# Antibody Fv design against a KH domain-containing protein

Target, a KH domain-containing protein from Bacteria candidate phyla: MNKLLDLAKFLISNIVTNKDGLEITIATPQENVAIVNVKADSADIPIIIGKKGIVIRALRSILRIRAPLDNKFIDISIDDGLQHN

Starting Fv: VH: DVQLQESGPSLVKPSQTLSLTCSVTGDSISSSYWSWIRKFPGNRLEYMGYVLGGGITDYNPSLKSRISITRDTSKNQYYLDLNSVTTEDTATYYCANYNLDYWGQGTLVTVSA VL: DIVLTQSPATLSVTPGNSVSLSCRASQSIDQYLHWYQQKSHESPRLLIKYASILESGIPSRFSGSGSGTDFTLSINSVETEDFGMYFCQQSEDMLGTFGGGTKLEIK

This is the structural model for those sequences.
Amino acid sequence: MNKLLDLAKFLISNIVTNKDGLEITIATPQENVAIVNVKADSADIPIIIGKKGIVIRALRSILRIRAPLDNKFIDISIDDGLQHN
Amino acid sequence: DVQLQESGPSLVKPSQTLSLTCSVTGDSISSSYWSWIRKFPGNRLEYMGYVLGGGITDYNPSLKSRISITRDTSKNQYYLDLNSVTTEDTATYYCANYNLDYWGQGTLVTVSA
Amino acid sequence: DIVLTQSPATLSVTPGNSVSLSCRASQSIDQYLHWYQQKSHESPRLLIKYASILESGIPSRFSGSGSGTDFTLSINSVETEDFGMYFCQQSEDMLGTFGGGTKLEIK
């Protein structure tokens, strides 16, 4: 898990314009599942997603390289800040 | 609490442009991304597209020549324009966030002469 | 395009009995499969994400299983409020597709 977080931080911090606004966490809602949650400045969200999702899908592909190594299903998700009720 | 609400005409004539508004209340949409989904009379759901910050959009290829999704952050609203509608565009239209865990209540739009 | 095929199209059940609903993907989607419930005159409600993870606030009688191409939504001891439409949706694509739905109705 620490290697997944380090990889996510390395990739995303090098493409955003404001590293101080970047918050990356790993959620493990089940033993075999890891969700990389990304919170960033509003100006960086379009950069992280990219046109037609090309950037975030590339990020997902790279992060999923860890899936067999960590024996986990891996996804990346944008934290949109909306309150769930 | 955050709520999404669709608004617009319930009846549109063929060949016209269907225009809908999604109003978000209870929080700002300034940096989020927002989707339009529709449900046809036979209960088939179709993801139409989304808009995100900077005005970047992604549209269902089946609609890409007719669809436009825009937003106005000062009004906390985003919009669907669907050009050149036919009776096959009759559906209930929903706005939702991109994760599809917040949905509006839906608005039925009938396309009829 | 990834096609999701749901079966059966309609499932009649007496309250208290258990049911299983099927969703099959035209190609492997790993665990990028989600289940929604839609009751009459309501918007869809997320039940299960990533094939097996129960959304907060959803009763434990709902459960999901599967990965790859074959997925199942199970409802143990169906209650009257459970009748309605059930849809699967894939998130392998940014513009994910939906299954055709299963109508759960009272027998």
């Amino acid at each position: 898990m620490n290697k997944l977080l380090d990889l996510a931080k390395f990739l995303i911090s090098n493409i955003v314009t404001n590293k101080d606004g970047l918050e990356i966490t790993i959620a493990t809602p089940q033993e075999n599942v890891a969700i990389v949650n990304v919170k960033a400045d509003s100006a960086d969200i379009p950069i992280i997603i990219g046109k037609k999702g090309i950037v975030i899908r590339a990020l997902r592909s790279i992060l999923r390289i860890r899936a067999p190594l960590d024996n986990k299903f891996i996804d990346i998700s944008i934290d949109d800040g909306l309150q769930h009720n | 609490d955050v709520q999404l609400q669709e608004s617009g005409p319930s009846l549109v004539k063929p060949s016209q442009t269907l225009s809908l508004t999604c109003s978000v209340t209870g929080d700002s949409i300034s940096s989020s991304y927002w989707s339009w989904i529709r449900k046809f009379p036979g209960n088939r759901l179709e993801y139409m597209g989304y808009v995100l910050g900077g005005g970047i959009t992604d549209y269902n290829p089946s609609l890409k020549s007719r669809i436009s999704i825009t937003r106005d952050t000062s009004k906390n609203q985003y919009y669907l324009d669907l050009n050149s509608v036919t009776t096959e565009d009759t559906a209930t239209y929903y706005c939702a966030n991109y994760n599809l865990d917040y949905w509006g209540q839906g608005t039925l739009v009938t396309v009829s002469a | 395009d990834i096609v999701l095929t749901q079966s059966p199209a309609t499932l009649s059940v007496t309250p208290g009995n258990s049911v299983s609903l099927s969703c099959r993907a035209s190609q492997s989607i790993d665990q990028y499969l989600h289940w929604y419930q839609q009751k009459s005159h309501e918007s869809p409600r997320l039940l299960i994400k990533y094939a097996s993870i129960l959304e907060s606030g959803i009763p434990s009688r709902f459960s999901g299983s599967g990965s790859g191409t074959d997925f199942t939504l199970s409802i143990n001891s169906v209650e009257t409020e459970d009748f309605g439409m059930y849809f699967c949706q894939q998130s392998e694509d940014m513009l994910g597709t939906f299954g055709g739905g299963t109508k759960l109705e009272i027998k």

## The site

In the starting design, the heavy chain covered target Ile45, Pro46, Ile49 and the loop around Asp80 and Leu82. The light chain met target Arg60 and Arg64 on a helix, and Ile35, Phe73 and Asp75 on strands. All complexes were modeled, and all outcomes are predictions from them, not measurements. Numbering is sequential along each chain.

## CDR-H1, CDR-H2 and the target's strands

In round 1, heavy-chain Ser32→Lys/Tyr33→Asp was predicted to be severely deleterious. No reliable pose emerged. Tyr33 had rested on target Ile45, Ile49 and Ile78, a hydrophobic patch probably ill suited to aspartate, though the lysine may also have mattered.

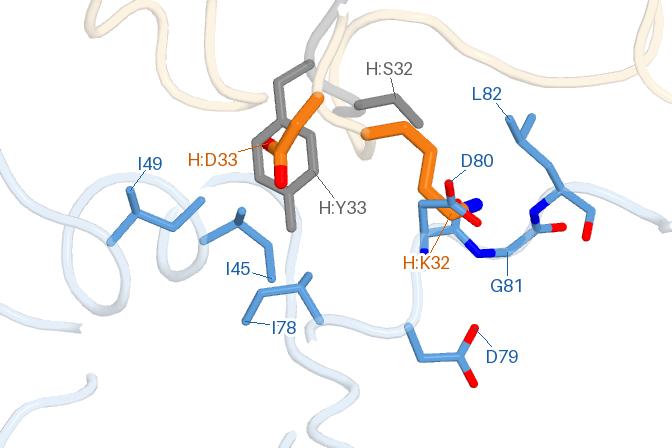
Heavy-chain Ser32→Lys/Tyr33→Asp overlaid on the earlier pose near target Ile45, Ile49, Ile78 and Asp80, with old side chains gray, new ones orange and target residues blue. Dashes in these pictures mark polar contacts in a single prediction; some don't hold up in repeat predictions, and the text doesn't count them.

Round 2, heavy-chain Ser31→Thr/Tyr50→Leu, came out far behind in the prediction and could not be placed confidently. The serine had only grazed target Ser42 and Ile45, and the tyrosine target Lys52 and Gly53, so the contacts left the loss unexplained.

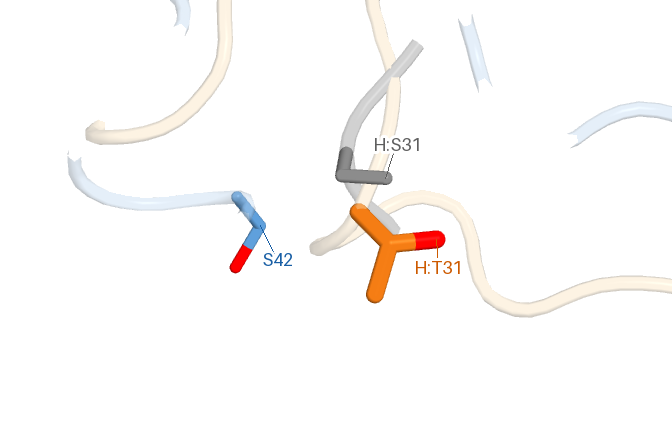
Heavy-chain Ser31→Thr beside target Ser42.

Light-chain Tyr50→Arg, in round 3, greatly underperformed in silico, with no dependable pose. The tyrosine had lain against target Ile35, Phe73 and Asp75 and hydrogen-bonded to the aspartate. Arginine could in principle pair with that acid, but presumably could not replace the ring's packing.

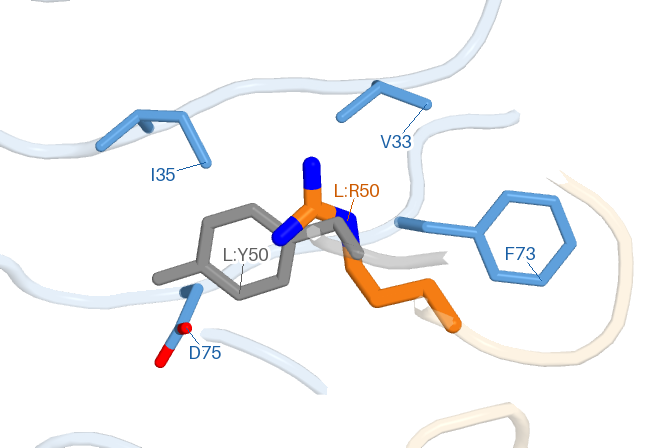
Light-chain Tyr50→Arg among target Ile35, Phe73 and Asp75.

In round 4, heavy-chain Ser30→Thr/Gly53→Tyr outperformed the start in silico and became the best design so far. Position 30, previously without a steady partner, gained a backbone hydrogen bond to target Ser42. Where glycine had skimmed target Pro46, tyrosine covered Ser42, Ala43 and Pro46. Aromatic rings stack well on proline, but either substitution could have contributed.

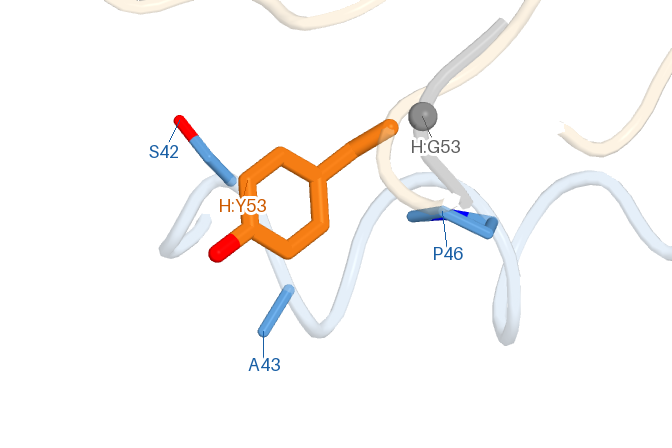
Heavy-chain Gly53→Tyr with target Ser42, Ala43 and Pro46.

## The Lys52 loop and the light-chain rim

Round 5 combined heavy-chain Tyr98→Asn/light-chain Met94→Phe, which was predicted to be neutral and was not kept. Position 98 traded packing on target Ile49 for a hydrogen bond to the Ile78 backbone, while position 94 left target Arg57 and reached Ile49. The changes may have offset each other.

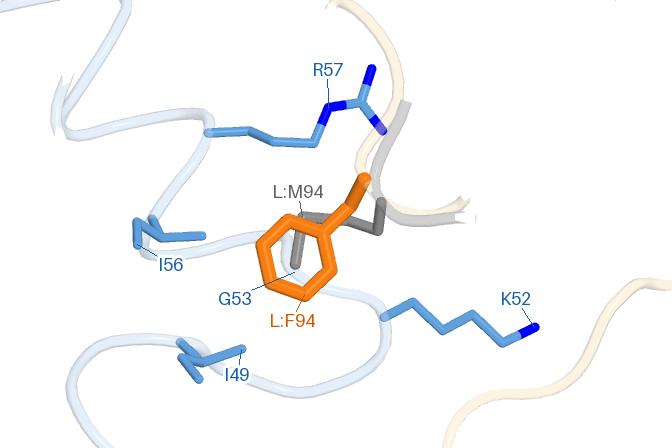
Light-chain Met94→Phe near target Ile49, Gly53, Ile56 and Arg57.

Heavy-chain Ser32→Gln/Asp58→Gln was predicted to diminish binding sharply in round 6, leaving the pose uncertain. Ser32 had lacked a stable contact, whereas Asp58 had leaned on target Lys52. Losing an acid beside that lysine was one possible cause.

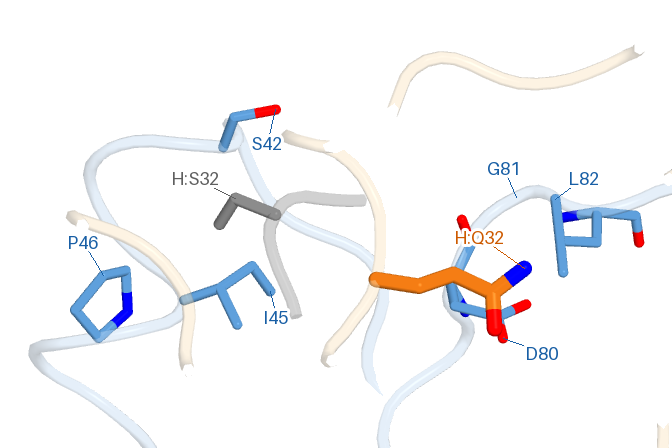
Heavy-chain Ser32→Gln overlaid on the earlier pose near target Ile45, Asp80 and Leu82.

In round 7, light-chain Asp30→Ser was predicted to be harmful. Aspartate had formed a salt bridge with target Arg64 and touched Phe73. The shorter, uncharged serine scarcely reached either, suggesting that the charge pair mattered.

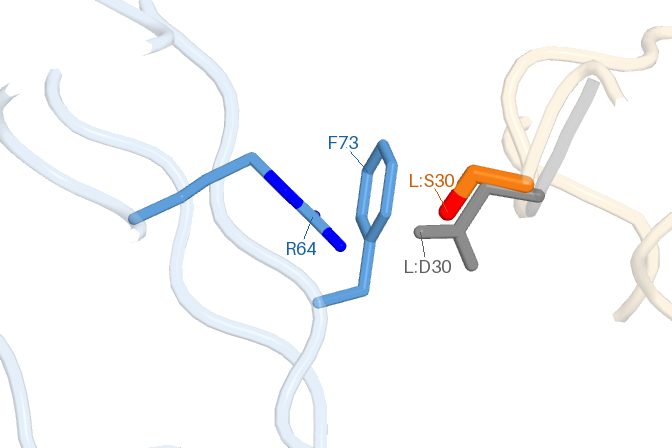
Light-chain Asp30→Ser with target Arg64 and Phe73.

Round 8, light-chain Ser52→Met, was predicted to be harmless but brought no gain and was not retained. The backbone hydrogen bond to target Gln30 survived, and packing on Gln30 replaced the side-chain bond, apparently an even exchange.

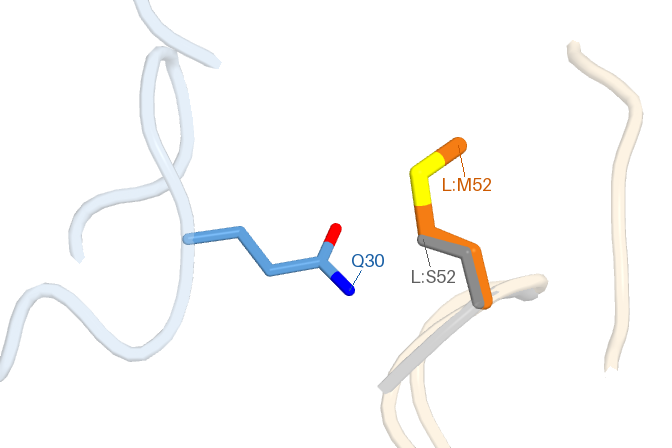
Light-chain Ser52→Met beside target Gln30.

Heavy-chain Asp58→His fell far behind in the prediction in round 9 and gave no trustworthy pose. Like the earlier glutamine, histidine removed a negative charge next to target Lys52. This time the substitution stood alone, strengthening the case for aspartate.

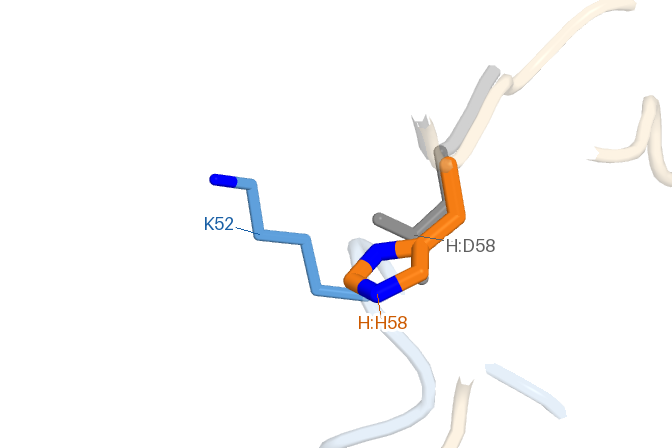
Heavy-chain Asp58→His overlaid on the earlier pose beside target Lys52.

## Around target Ile78, Asp80 and Gln30

In round 10, heavy-chain Asn99→Leu was predicted to be highly deleterious, with no settled pose. Asparagine had hydrogen-bonded to the backbone of target Ile78. A leucine side chain cannot do so, and may have left that polar group without a partner.

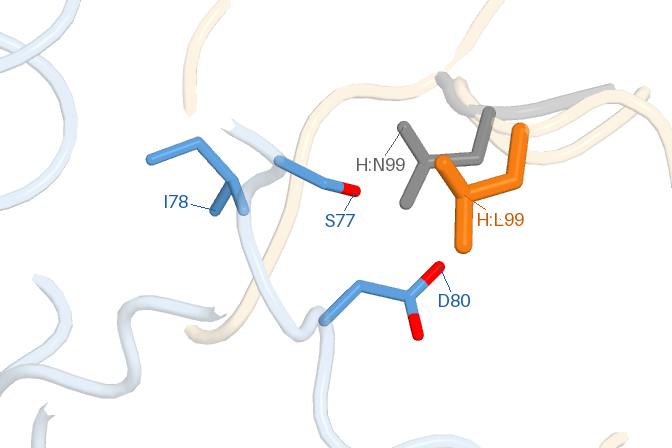
Heavy-chain Asn99→Leu overlaid on the earlier pose near target Ser77, Ile78 and Asp80.

Round 11, heavy-chain Tyr33→Phe/light-chain Ser52→Arg, underperformed badly in silico and yielded no reliable complex. It removed the hydroxyl from a ring contacting target Ile45, Ile78 and Asp80, and put a long cation where serine had bonded to target Gln30. The two effects could not be separated.

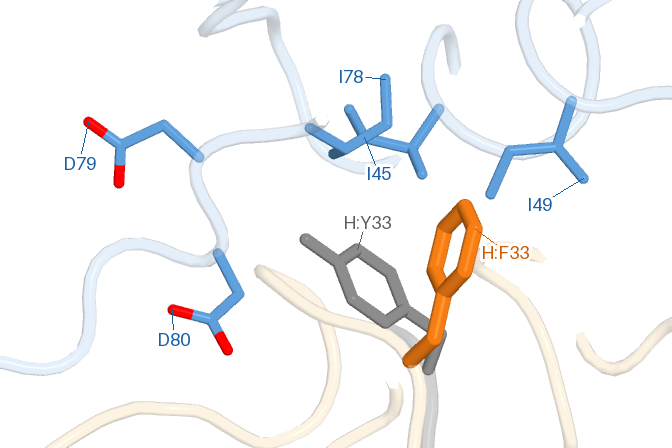
Heavy-chain Tyr33→Phe overlaid on the earlier pose near target Ile45, Ile78 and Asp80.

Light-chain Asp30→Glu/Ser52→Arg was predicted to be very harmful in round 12, again without a confident placement. Glutamate kept the charge that had paired with target Arg64 but lengthened its reach. Arginine at position 52 had now appeared in two large losses while methionine was tolerated, so its charge was a suspect, though never tested alone.

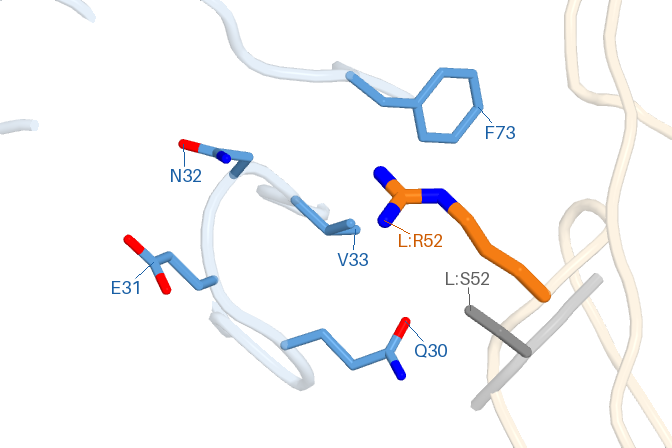
Light-chain Ser52→Arg near target Gln30, Glu31 and Val33.

In round 13, heavy-chain Asp101→Asn was predicted to boost binding and was carried forward. The aspartate had sat close to target Asp80, another negative charge. Asparagine, similar in size but neutral, merely brushed target Leu82, so the gain probably came from relieving repulsion.

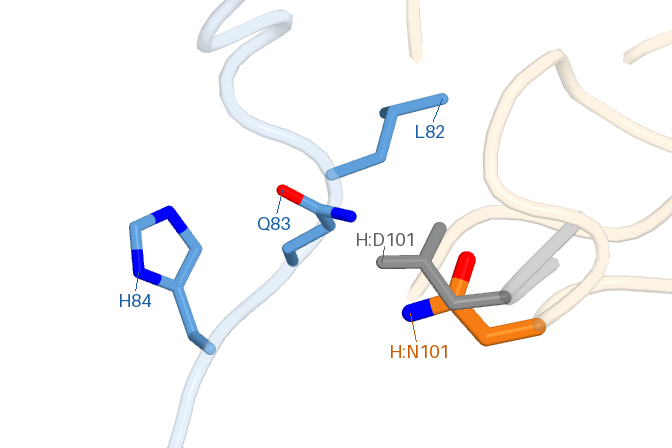
Heavy-chain Asp101→Asn near target Leu82, Gln83 and His84.

## The Phe73 face and the Gly53 region

Round 14, light-chain Asp30→Glu/Tyr50→Thr, came out far behind the best design so far in the prediction, with no dependable pose. Threonine was probably too small to replace a ring spanning target Ile35, Phe73 and Asp75. The longer acid may also have upset the bridge to target Arg64.

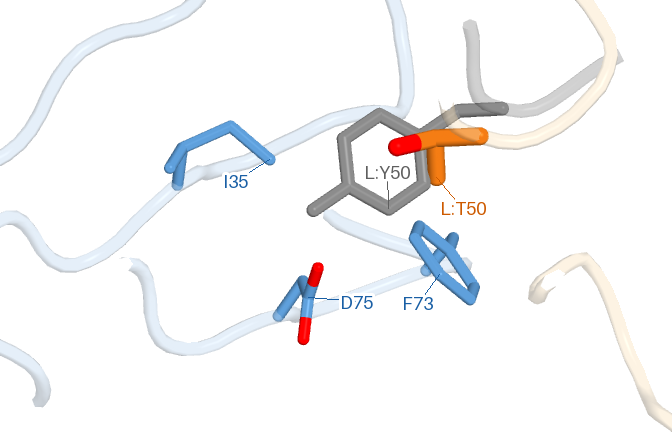
Light-chain Tyr50→Thr with target Ile35, Phe73 and Asp75.

In round 15, heavy-chain Tyr50→Trp/light-chain Met94→Leu was predicted to diminish binding greatly. Tryptophan, like tyrosine, made only glancing contacts. Methionine had nestled against target Gly53, Ile56 and Arg57, whereas branched leucine hardly reached the first two. Lost packing, the bulkier ring, or both could have been responsible.

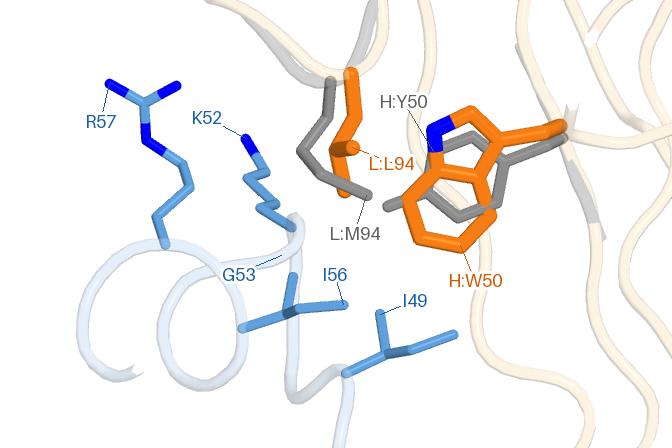
Heavy-chain Tyr50→Trp/light-chain Met94→Leu near target Ile49, Gly53, Ile56 and Arg57.

Heavy-chain Ser31→Asp/light-chain Met94→Phe was predicted to be beneficial in round 16, and both were kept. Position 31 went from grazing target Asp80 and Leu82 to packing and hydrogen bonding with Ser42. Position 94 moved from target Gly53, Ile56 and Arg57 onto Lys52. Target Lys51 also gained a salt bridge with heavy-chain Asp58 and a hydrogen bond with the heavy-chain Thr57 backbone. Neither substitution was tested alone, so the credit could not be divided.

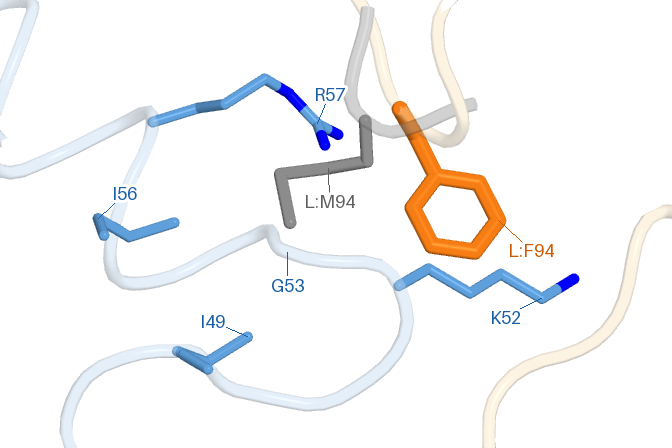
Light-chain Met94→Phe near target Lys52, Gly53, Ile56 and Arg57.

Light-chain Tyr32→Ile underperformed in silico in round 17. Tyrosine had contacted target Arg60, Arg64, Phe73 and Asp75 and hydrogen-bonded to the Ile74 backbone, while isoleucine retained only Phe73. Light-chain Asp30 lost its salt bridge, and light-chain Glu92 switched its bridge from target Arg60 to Arg64. The ring seemed to organize this charged cluster.

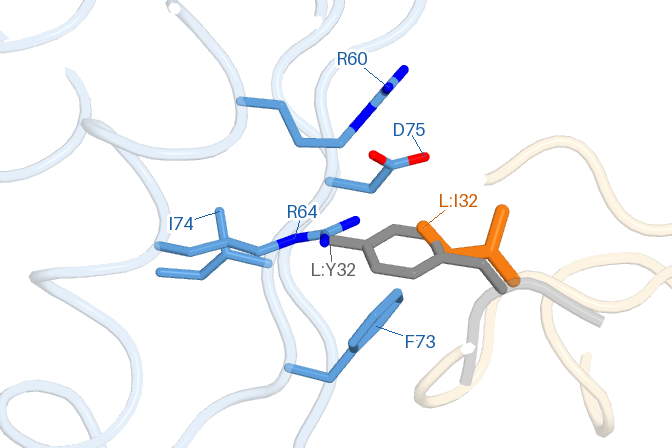
Light-chain Tyr32→Ile among target Arg60, Arg64, Phe73 and Asp75.

In round 18, light-chain Gln31→Met came out level in the prediction and was not adopted. Both side chains lay against target Phe73, suggesting that similar length mattered more than polarity there.

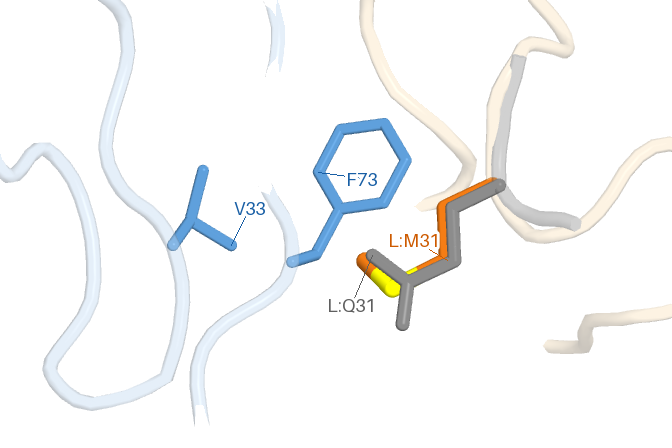
Light-chain Gln31→Met near target Val33 and Phe73.

## The whole interface

The best design overall came from round 16 and far outperformed the start in silico, with a confidently modeled interface. It carried heavy-chain Ser30→Thr/Ser31→Asp/Gly53→Tyr/Asp101→Asn and light-chain Met94→Phe.

Final Fv: VH: DVQLQESGPSLVKPSQTLSLTCSVTGDSITDSYWSWIRKFPGNRLEYMGYVLYGGITDYNPSLKSRISITRDTSKNQYYLDLNSVTTEDTATYYCANYNLNYWGQGTLVTVSA VL: DIVLTQSPATLSVTPGNSVSLSCRASQSIDQYLHWYQQKSHESPRLLIKYASILESGIPSRFSGSGSGTDFTLSINSVETEDFGMYFCQQSEDFLGTFGGGTKLEIK

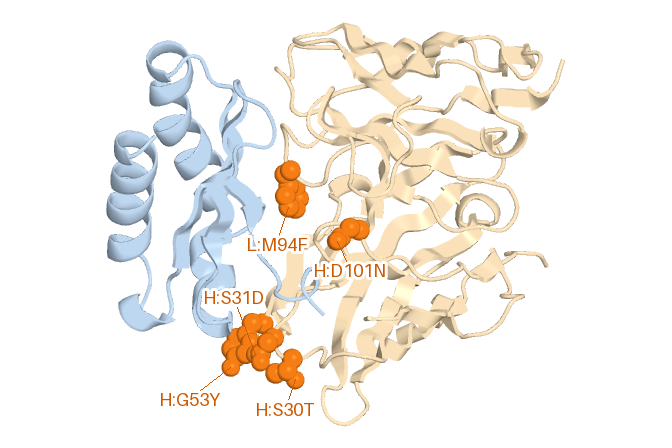
The final complex, with the target pale blue, the binder pale orange and side chains that differ from the start as orange spheres.

On the light chain, the predictions favored tyrosines at 32 and 50 against target Phe73 and Asp75, and aspartate at 30 facing target Arg64. On the heavy chain, they favored aspartate at 58 by target Lys51 and Lys52, asparagine at 99 for the target Ile78 backbone, and neutral asparagine at 101 near target Asp80.

Support came only from paired substitutions for heavy-chain Tyr33 on target Ile45, heavy-chain Tyr53 over target Pro46, heavy-chain Thr30 and Asp31 near target Ser42, and light-chain Phe94 against target Lys52. Light-chain positions 31 and 52 tolerated methionine.

The predictions disfavored replacing the light-chain interface tyrosines with nonaromatic residues, removing acids beside the target's basic residues, putting leucine in place of a backbone-binding amide, and leaving an acid at heavy-chain 101.